Shaping a minibinder against ribonuclease VapC

An arginine projects from a helix of the target, ribonuclease VapC, offering both a positive charge and a long stem to pack against. It belongs to a largely helical site, faced here by a 78-residue minibinder. Every structure and every effect on binding described below comes from computation, not from experiment.

Target sequence: MYLLDTNIISELRKGGRADPGVTAFFATLAAEDIYLSVLTIGEIRRGLENIRNRGDREQAARLEAWLDMVVADYADRILGFDLDCAQLWGRLMSPSPQHPIDKQIAAIALIYDLTVVTRNTEDFKSTGVRCINPFSPPLVT

Starting binder: MTLKEKYNEGFENSKDLAKKAGDKELVDIFDKKRAESDNGRDAMIAVVDEPIKDPKQKRFAMLLLIIFLLYVFDPNNQ

Structure prediction before any mutation:
Amino acid sequence: MYLLDTNIISELRKGGRADPGVTAFFATLAAEDIYLSVLTIGEIRRGLENIRNRGDREQAARLEAWLDMVVADYADRILGFDLDCAQLWGRLMSPSPQHPIDKQIAAIALIYDLTVVTRNTEDFKSTGVRCINPFSPPLVT
Amino acid sequence: MTLKEKYNEGFENSKDLAKKAGDKELVDIFDKKRAESDNGRDAMIAVVDEPIKDPKQKRFAMLLLIIFLLYVFDPNNQ
């Protein structure tokens, strides 16, 4: 069971131009094994609100209907940041407050016993969360 | 890149992921809906509205919609 970090989603958005390791990993997963955090929903909402704030209200309303459908139909794979996550996140943020969003993702993954899929496994190293980096390895001599 | 161009590219990117996953039935749905639509946005709506019988395939289509929305809303040009 996997929790996708935002940099994996950012790579997948490239479609056929995405890193071949990332697309191969994605192709081997059943969609029911893939989890997202509520932070991903927040990123979608931010983009939608940017469109609304530029004055494109008709477009924003159409995209909002899609966001509502996603929340309704994918909700069982969108993981929240509850009190247990927040307490754990506070522990992860002391004494080193670096990478606060990554540590929020790590807190969710630790509470739900998931593996984080990320490009930046070093950013999660202090948390003790299981990580994999599906990006193609650099060439070594 | 205009918003319309982002919709078209986002649609193609999501179809590419279905291709790489080997889901030929979903790829055929993408192609059909694209041919019936004036742009990638309307095509993506039509793909998600397709009455997909397989619940695992339906969930995969919803994940591709999430990826499409995040592409269209890409914040990295800020």

Each mutant is made from, and compared with, the template, meaning the best design so far.

What is the expected outcome of changing binder Leu64 to Trp, where the leucine rests against target Phe26? Probably much diminished binding. The mutant cannot be placed reliably on the target, so its contacts are unknown. The large indole ring may simply not fit the space that leucine fills.

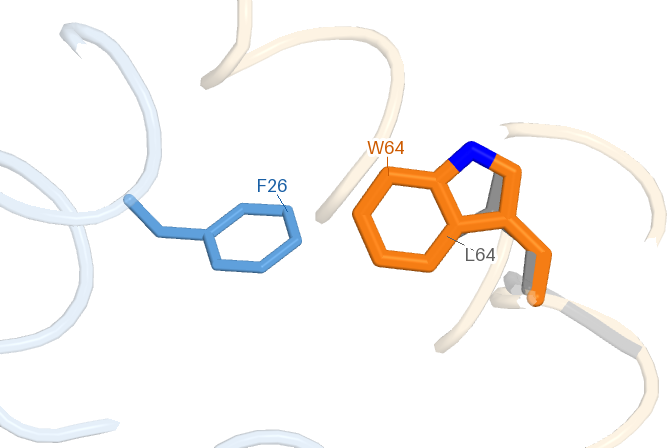
Binder Leu64 to Trp beside target Phe26, with the old side chain gray, the new one orange and the target blue. Each close-up shows one of several predicted models, with close polar atoms joined by dashes; the description keeps to bonds found in a majority of the models.

Binder Ile45 leans on target Trp66; is the binder worse after Ile45 to Val? No, it is predicted to bind about the same, and the template stays. Valine still reaches Trp66, although binder Tyr7 stops packing against target Gln59. The extra carbon of isoleucine seems to add little here.

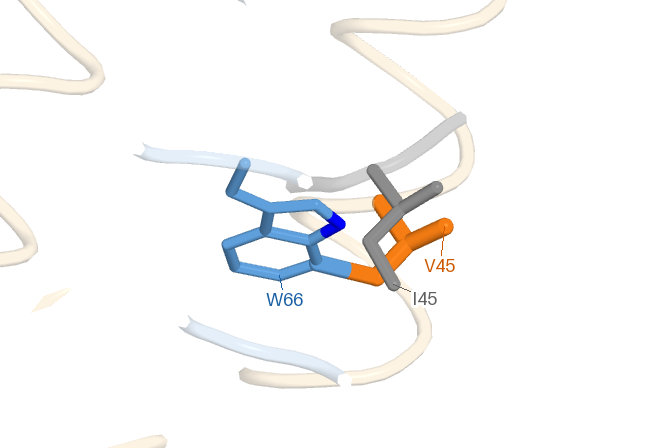
Binder Ile45 to Val beside target Trp66.

Binder Leu70 touches target Ile9, Glu43 and Ile44, and its backbone hydrogen-bonds to target Arg13. Is Leu70 to Asp worth pursuing? Yes, it is predicted to bind far better, and it becomes the template. Aspartate gives up Glu43 but keeps the isoleucines and the backbone bond, while packing against Arg13 and forming a salt bridge with it. Elsewhere, binder Leu69 gains target Leu67, and binder Tyr7 loses its packing on target Gln59. Pairing a carboxylate with an arginine already held close is the likely source of the gain.

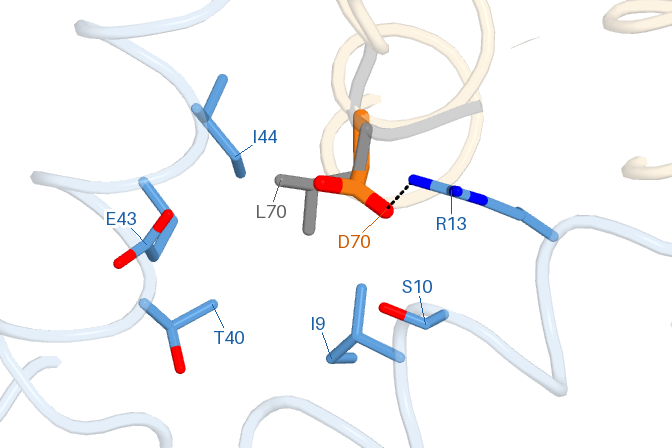
Binder Leu70 to Asp among target Ile9, Arg13, Glu43 and Ile44.

Binder Asn13 hydrogen-bonds to the backbone of target Arg13 and lies along Arg13, Lys14 and Gly15, while binder Phe68 meets target Trp66. Do Asn13 to Glu and Phe68 to Val together improve binding? No, the prediction is a large regression. Neither new side chain holds a steady contact, and binder Asp16 lets go of target Gly15 and Gly16. A new salt bridge from binder Lys58 to target Asp73 apparently cannot compensate. Either change, or both, could be responsible.

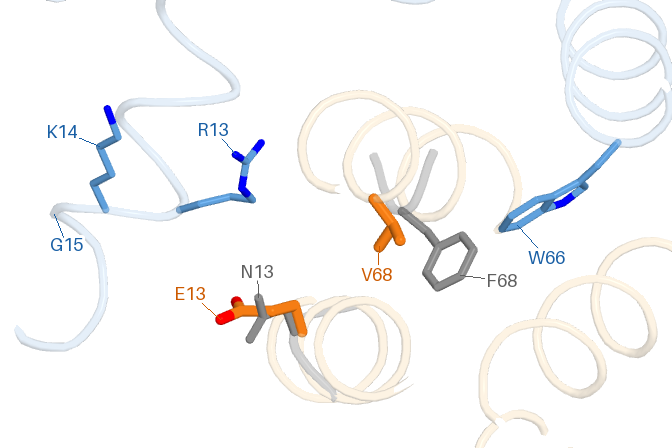
Binder Asn13 to Glu and Phe68 to Val, with target Arg13, Lys14, Gly15 and Trp66.

Binder Leu17 nestles among target Leu12, Gly15 and Phe26; does binding go down after Leu17 to Glu? Yes, predicted binding falls steeply, and no dependable arrangement of the complex emerges. Burying a carboxylate in this nonpolar patch would probably strip away its water without supplying a partner charge.

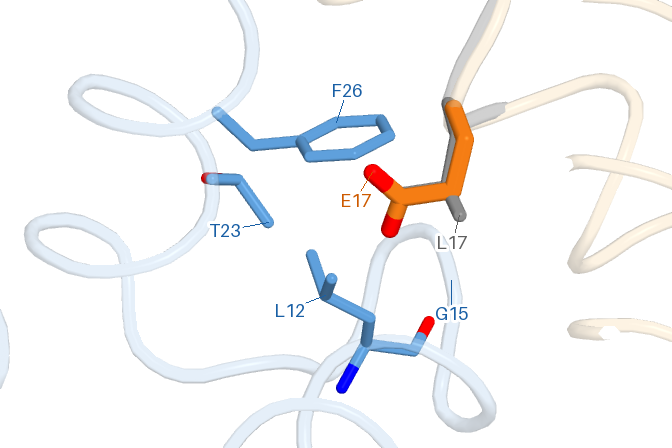
Binder Leu17 to Glu, laid onto the template's pose, with target Leu12, Gly15, Thr23 and Phe26.

Met62 to Leu, where the binder touches target Val70 and Asp73: good idea or bad? Good idea, as predicted affinity rises, and this mutant becomes the template. Leucine keeps the same partners, while binder Val72 picks up target Leu63 and binder Phe68 leaves target Trp66. A less flexible side chain may cost less to fix in place, though the contacts alone do not settle the reason.

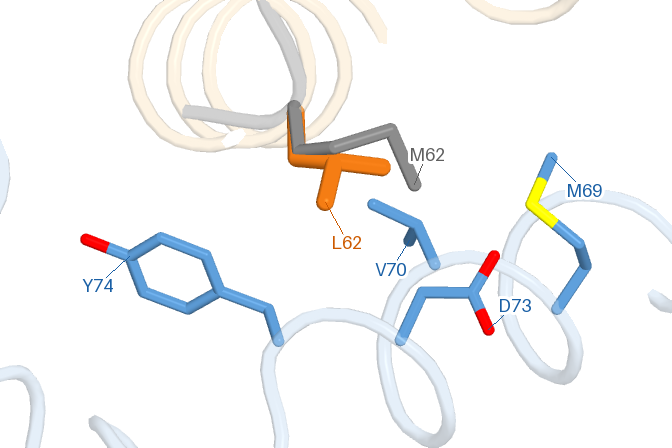
Binder Met62 to Leu near target Met69, Val70, Asp73 and Tyr74.

What should be expected from binder Tyr71 to Lys, given that the tyrosine lies against target Arg13? Probably much weaker binding. Lysine still touches Arg13, but it brings a positive charge close to target Arg17. Binder Asp16 also loses its packing on target Gly15 and Gly16, as does binder Val48 on target Met69. Repulsion in this arginine-rich corner is a plausible cause.

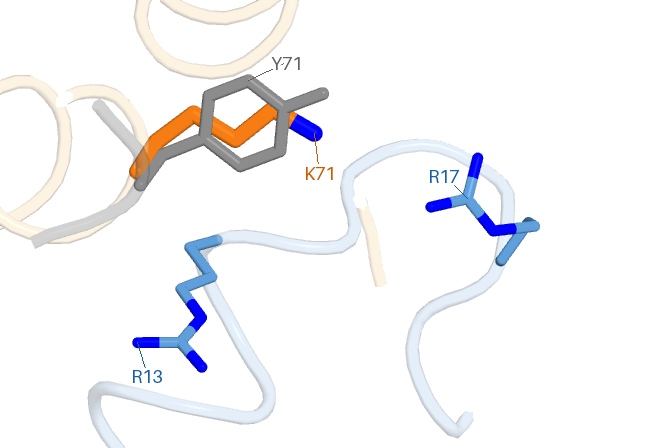
Binder Tyr71 to Lys with target Arg13 and Arg17.

Binder Arg59 stretches across target Ala31, Glu32, Tyr74 and Arg77 and forms a salt bridge with target Asp76. Is the binder worse after Arg59 to Leu? Yes, it is predicted to bind far worse. Leucine keeps the packing but has no charge for Asp76, and binder Val48 and Val72 slip off target Met69 and Leu63, respectively. The salt bridge seems to be worth more than relief from the like charge of Arg77.

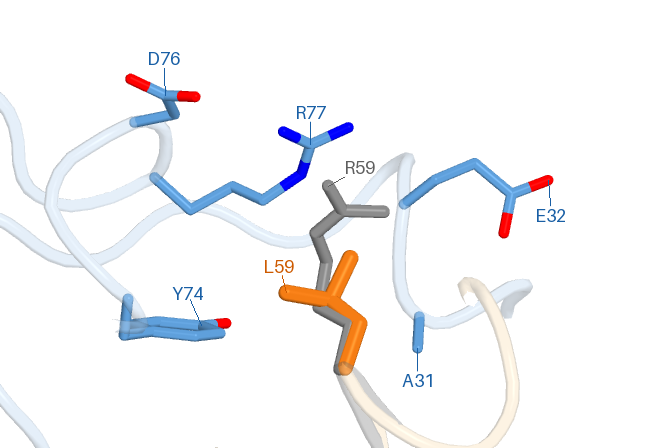
Binder Arg59 to Leu among target Ala31, Glu32, Tyr74, Asp76 and Arg77.

Is binder Asn13 to Gln worth pursuing, lengthening the amide that bonds to the backbone of target Arg13 and packs along Arg13, Lys14 and Gly15? No, modelled binding is far worse. Glutamine keeps the hydrogen bond and touches Lys14 and Gly15, but no longer packs on Arg13. Binder Asp16 loses its packing on target Gly15 and Gly16, although binder Phe68 regains target Trp66. Both glutamate and glutamine are longer than asparagine, which suggests that extra length nudges this helix off the target's loop.

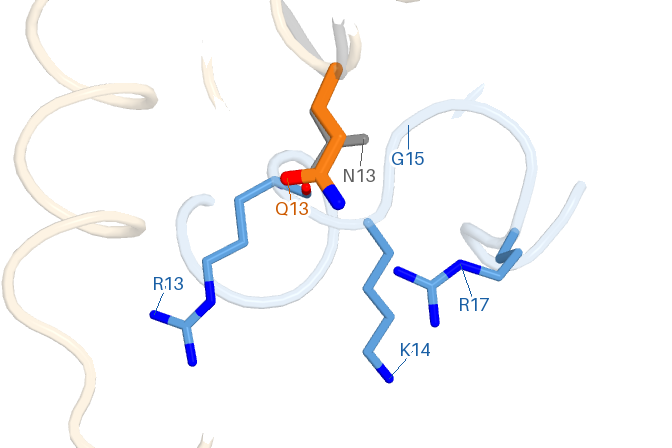
Binder Asn13 to Gln beside target Arg13, Lys14, Gly15 and Arg17.

Binder Phe60 touches target Phe26, and binder Leu63 sits among target Phe26, Ile34 and Tyr74. Do Phe60 to Trp and Leu63 to Glu amount to an improvement? No, they bring a large computed regression, with no trustworthy bound structure. A charge in that hydrophobic pocket is a natural suspect, but this mutant alone cannot separate it from the larger ring.

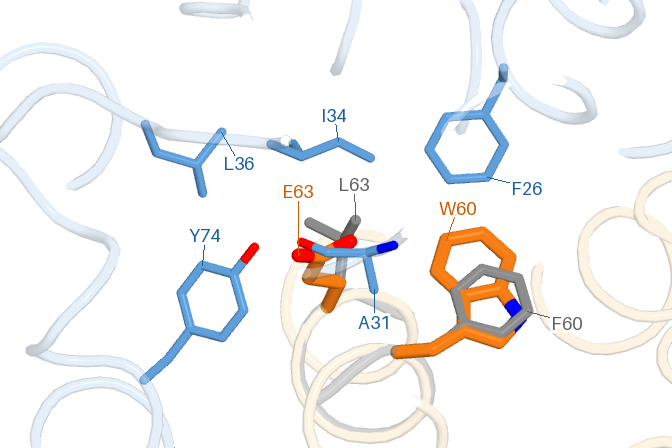
Binder Phe60 to Trp and Leu63 to Glu, laid onto the template's pose, with target Phe26, Ala31, Ile34, Leu36 and Tyr74.

Binder Lys56 forms a salt bridge with target Glu32, as binder Asp70 does with target Arg13. Does binding go down after Lys56 to His and Asp70 to Gln? Yes, it is predicted to go down. Histidine hydrogen-bonds to Glu32, and glutamine keeps the packing while hydrogen-bonding to target Ser10 and Arg13. Binder Val48 and Val72 also lose target Met69 and Leu63. Neutral hydrogen bonds appear not to make up for the charge pairs, though each change's share is unknown.

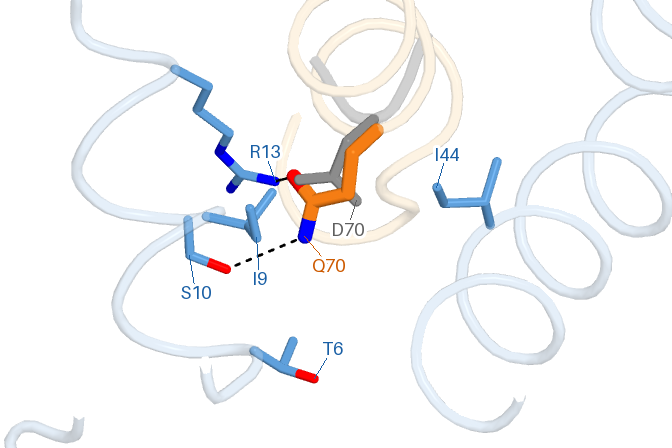
Binder Asp70 to Gln among target Ile9, Ser10, Arg13 and Ile44.

Binder Leu63 to Arg, in the pocket lined by target Phe26, Ile34 and Tyr74: good idea or bad? Bad idea, since predicted binding drops sharply. The mutant finds no convincing position on the target. Together with the earlier glutamate, this suggests that the pocket accepts neither sign of charge.

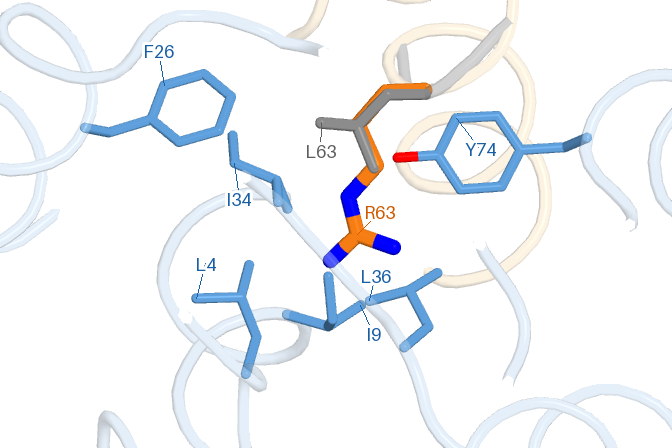
Binder Leu63 to Arg, laid onto the template's pose, with target Phe26, Ile34, Leu36 and Tyr74.

Binder Arg41 hydrogen-bonds to target Gln59 and touches Trp66, close to the like charge of target Arg62, while binder Leu65 touches target Val70. What is the expected outcome of Arg41 to Phe with Leu65 to Ala? Probably improved binding, and both changes enter the template. Phenylalanine lies against target Arg62, Leu63 and Trp66, and alanine meets Trp66 and Val70. Binder Met44, Val48 and Phe68 also close around Trp66, with Val48 leaving target Met69. Less repulsion and a snugger fit around the tryptophan may both help, but neither change can be credited alone.

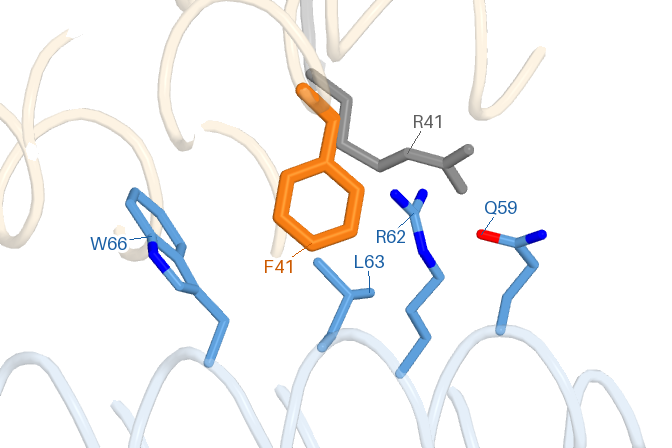
Binder Arg41 to Phe among target Gln59, Arg62, Leu63 and Trp66.

Is the binder worse after Phe60 to Trp by itself, enlarging the ring that rests on target Phe26? No, it is expected to bind about the same, so the template keeps phenylalanine. Tryptophan holds Phe26 and adds target Ala31 and Ile34 without evident benefit. Its tolerance here points to Leu63 to Glu as the damaging change in the earlier pair.

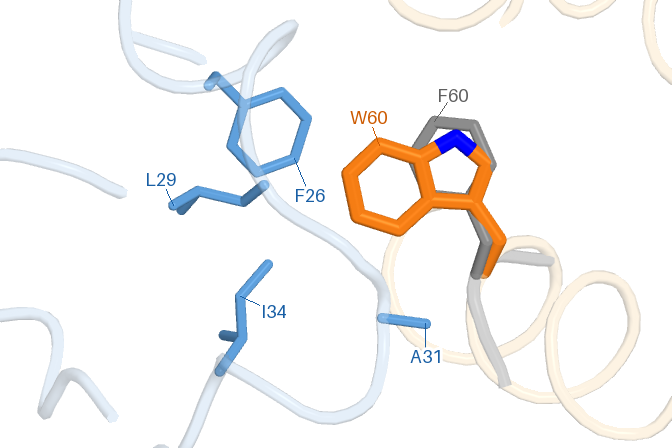
Binder Phe60 to Trp near target Phe26, Leu29, Ala31 and Ile34.

Binder Lys20 touches target Thr23, and binder Phe41 covers target Arg62, Leu63 and Trp66. Are Lys20 to Ile and Phe41 to Leu worth pursuing? Not for binding, which is predicted to be essentially unchanged, and neither is kept. Isoleucine adds target Ala27, and leucine retains the ring's partners. Unless the effects cancel, binder position 41 does not seem to require an aromatic side chain.

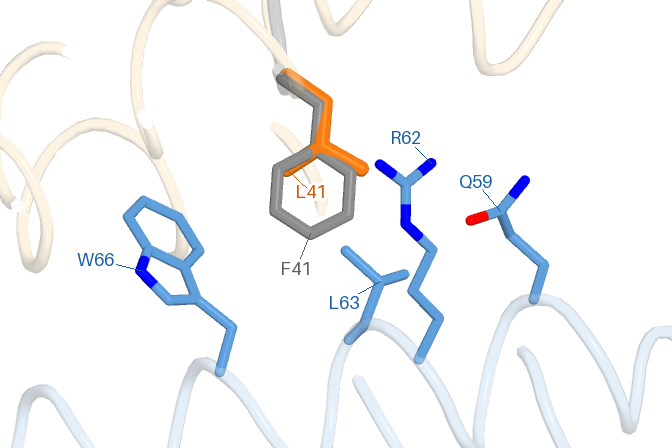
Binder Phe41 to Leu among target Gln59, Arg62, Leu63 and Trp66.

Binder Asp42 forms a salt bridge with target Arg62; is Asp42 to Asn an improvement? No, computed binding is neither better nor worse, and aspartate stays. Asparagine hydrogen-bonds to the same arginine, which apparently serves about as well at this spot.

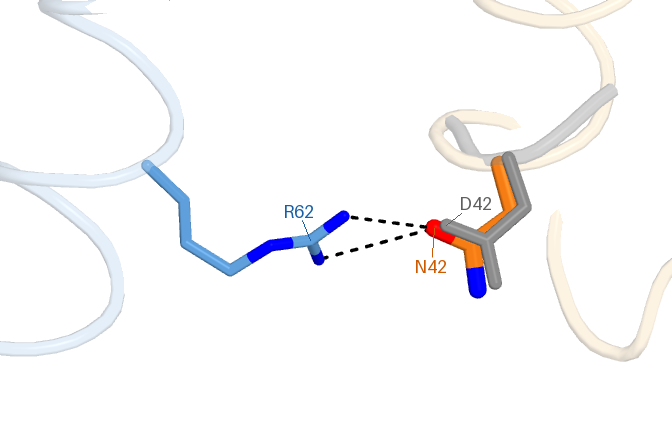
Binder Asp42 to Asn beside target Arg62.

The best design overall carries Arg41 to Phe, Met62 to Leu, Leu65 to Ala and Leu70 to Asp. It is predicted to bind far better than the starting binder, and its interface is modelled with confidence.

Final binder: MTLKEKYNEGFENSKDLAKKAGDKELVDIFDKKRAESDNGFDAMIAVVDEPIKDPKQKRFALLLAIIFLDYVFDPNNQ

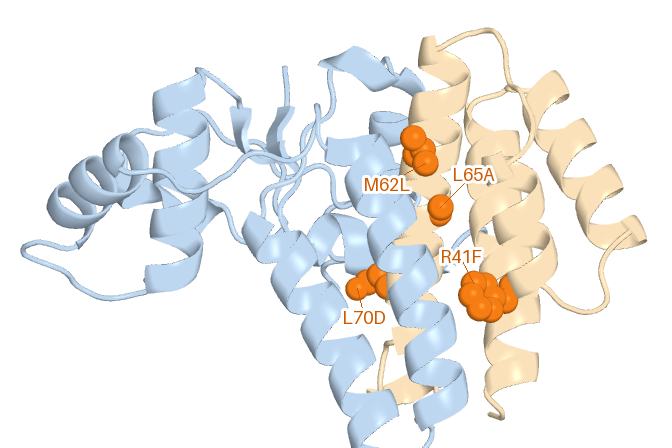
The whole final complex, with the target pale blue, the binder pale orange and the side chains that differ from the start as orange spheres.

What, then, does this target want from a binder? The predictions favor a largely hydrophobic fourth helix with well-placed charges. Binder position 70 does best with aspartate facing target Arg13, and position 59 with arginine facing target Asp76. Not every salt bridge matters equally, since binder position 42 does as well with a neutral amide.

Around target Phe26, the predictions favor leucine at binder positions 17, 63 and 64, while position 60 accepts either phenylalanine or tryptophan. Leucine is also preferred to methionine at position 62. Around target Trp66, they favor a nonpolar cradle, with phenylalanine or probably leucine at binder position 41, accompanied by alanine at 65, and with isoleucine or valine at 45. Beside the target's glycine loop, the short amide of binder Asn13 fits best.

The changes to avoid, by the same predictions, are a charge buried at binder position 17 or 63, tryptophan at 64, a longer side chain at 13, loss of the arginine at 59, and a positive charge in place of Tyr71, next to target Arg13 and Arg17.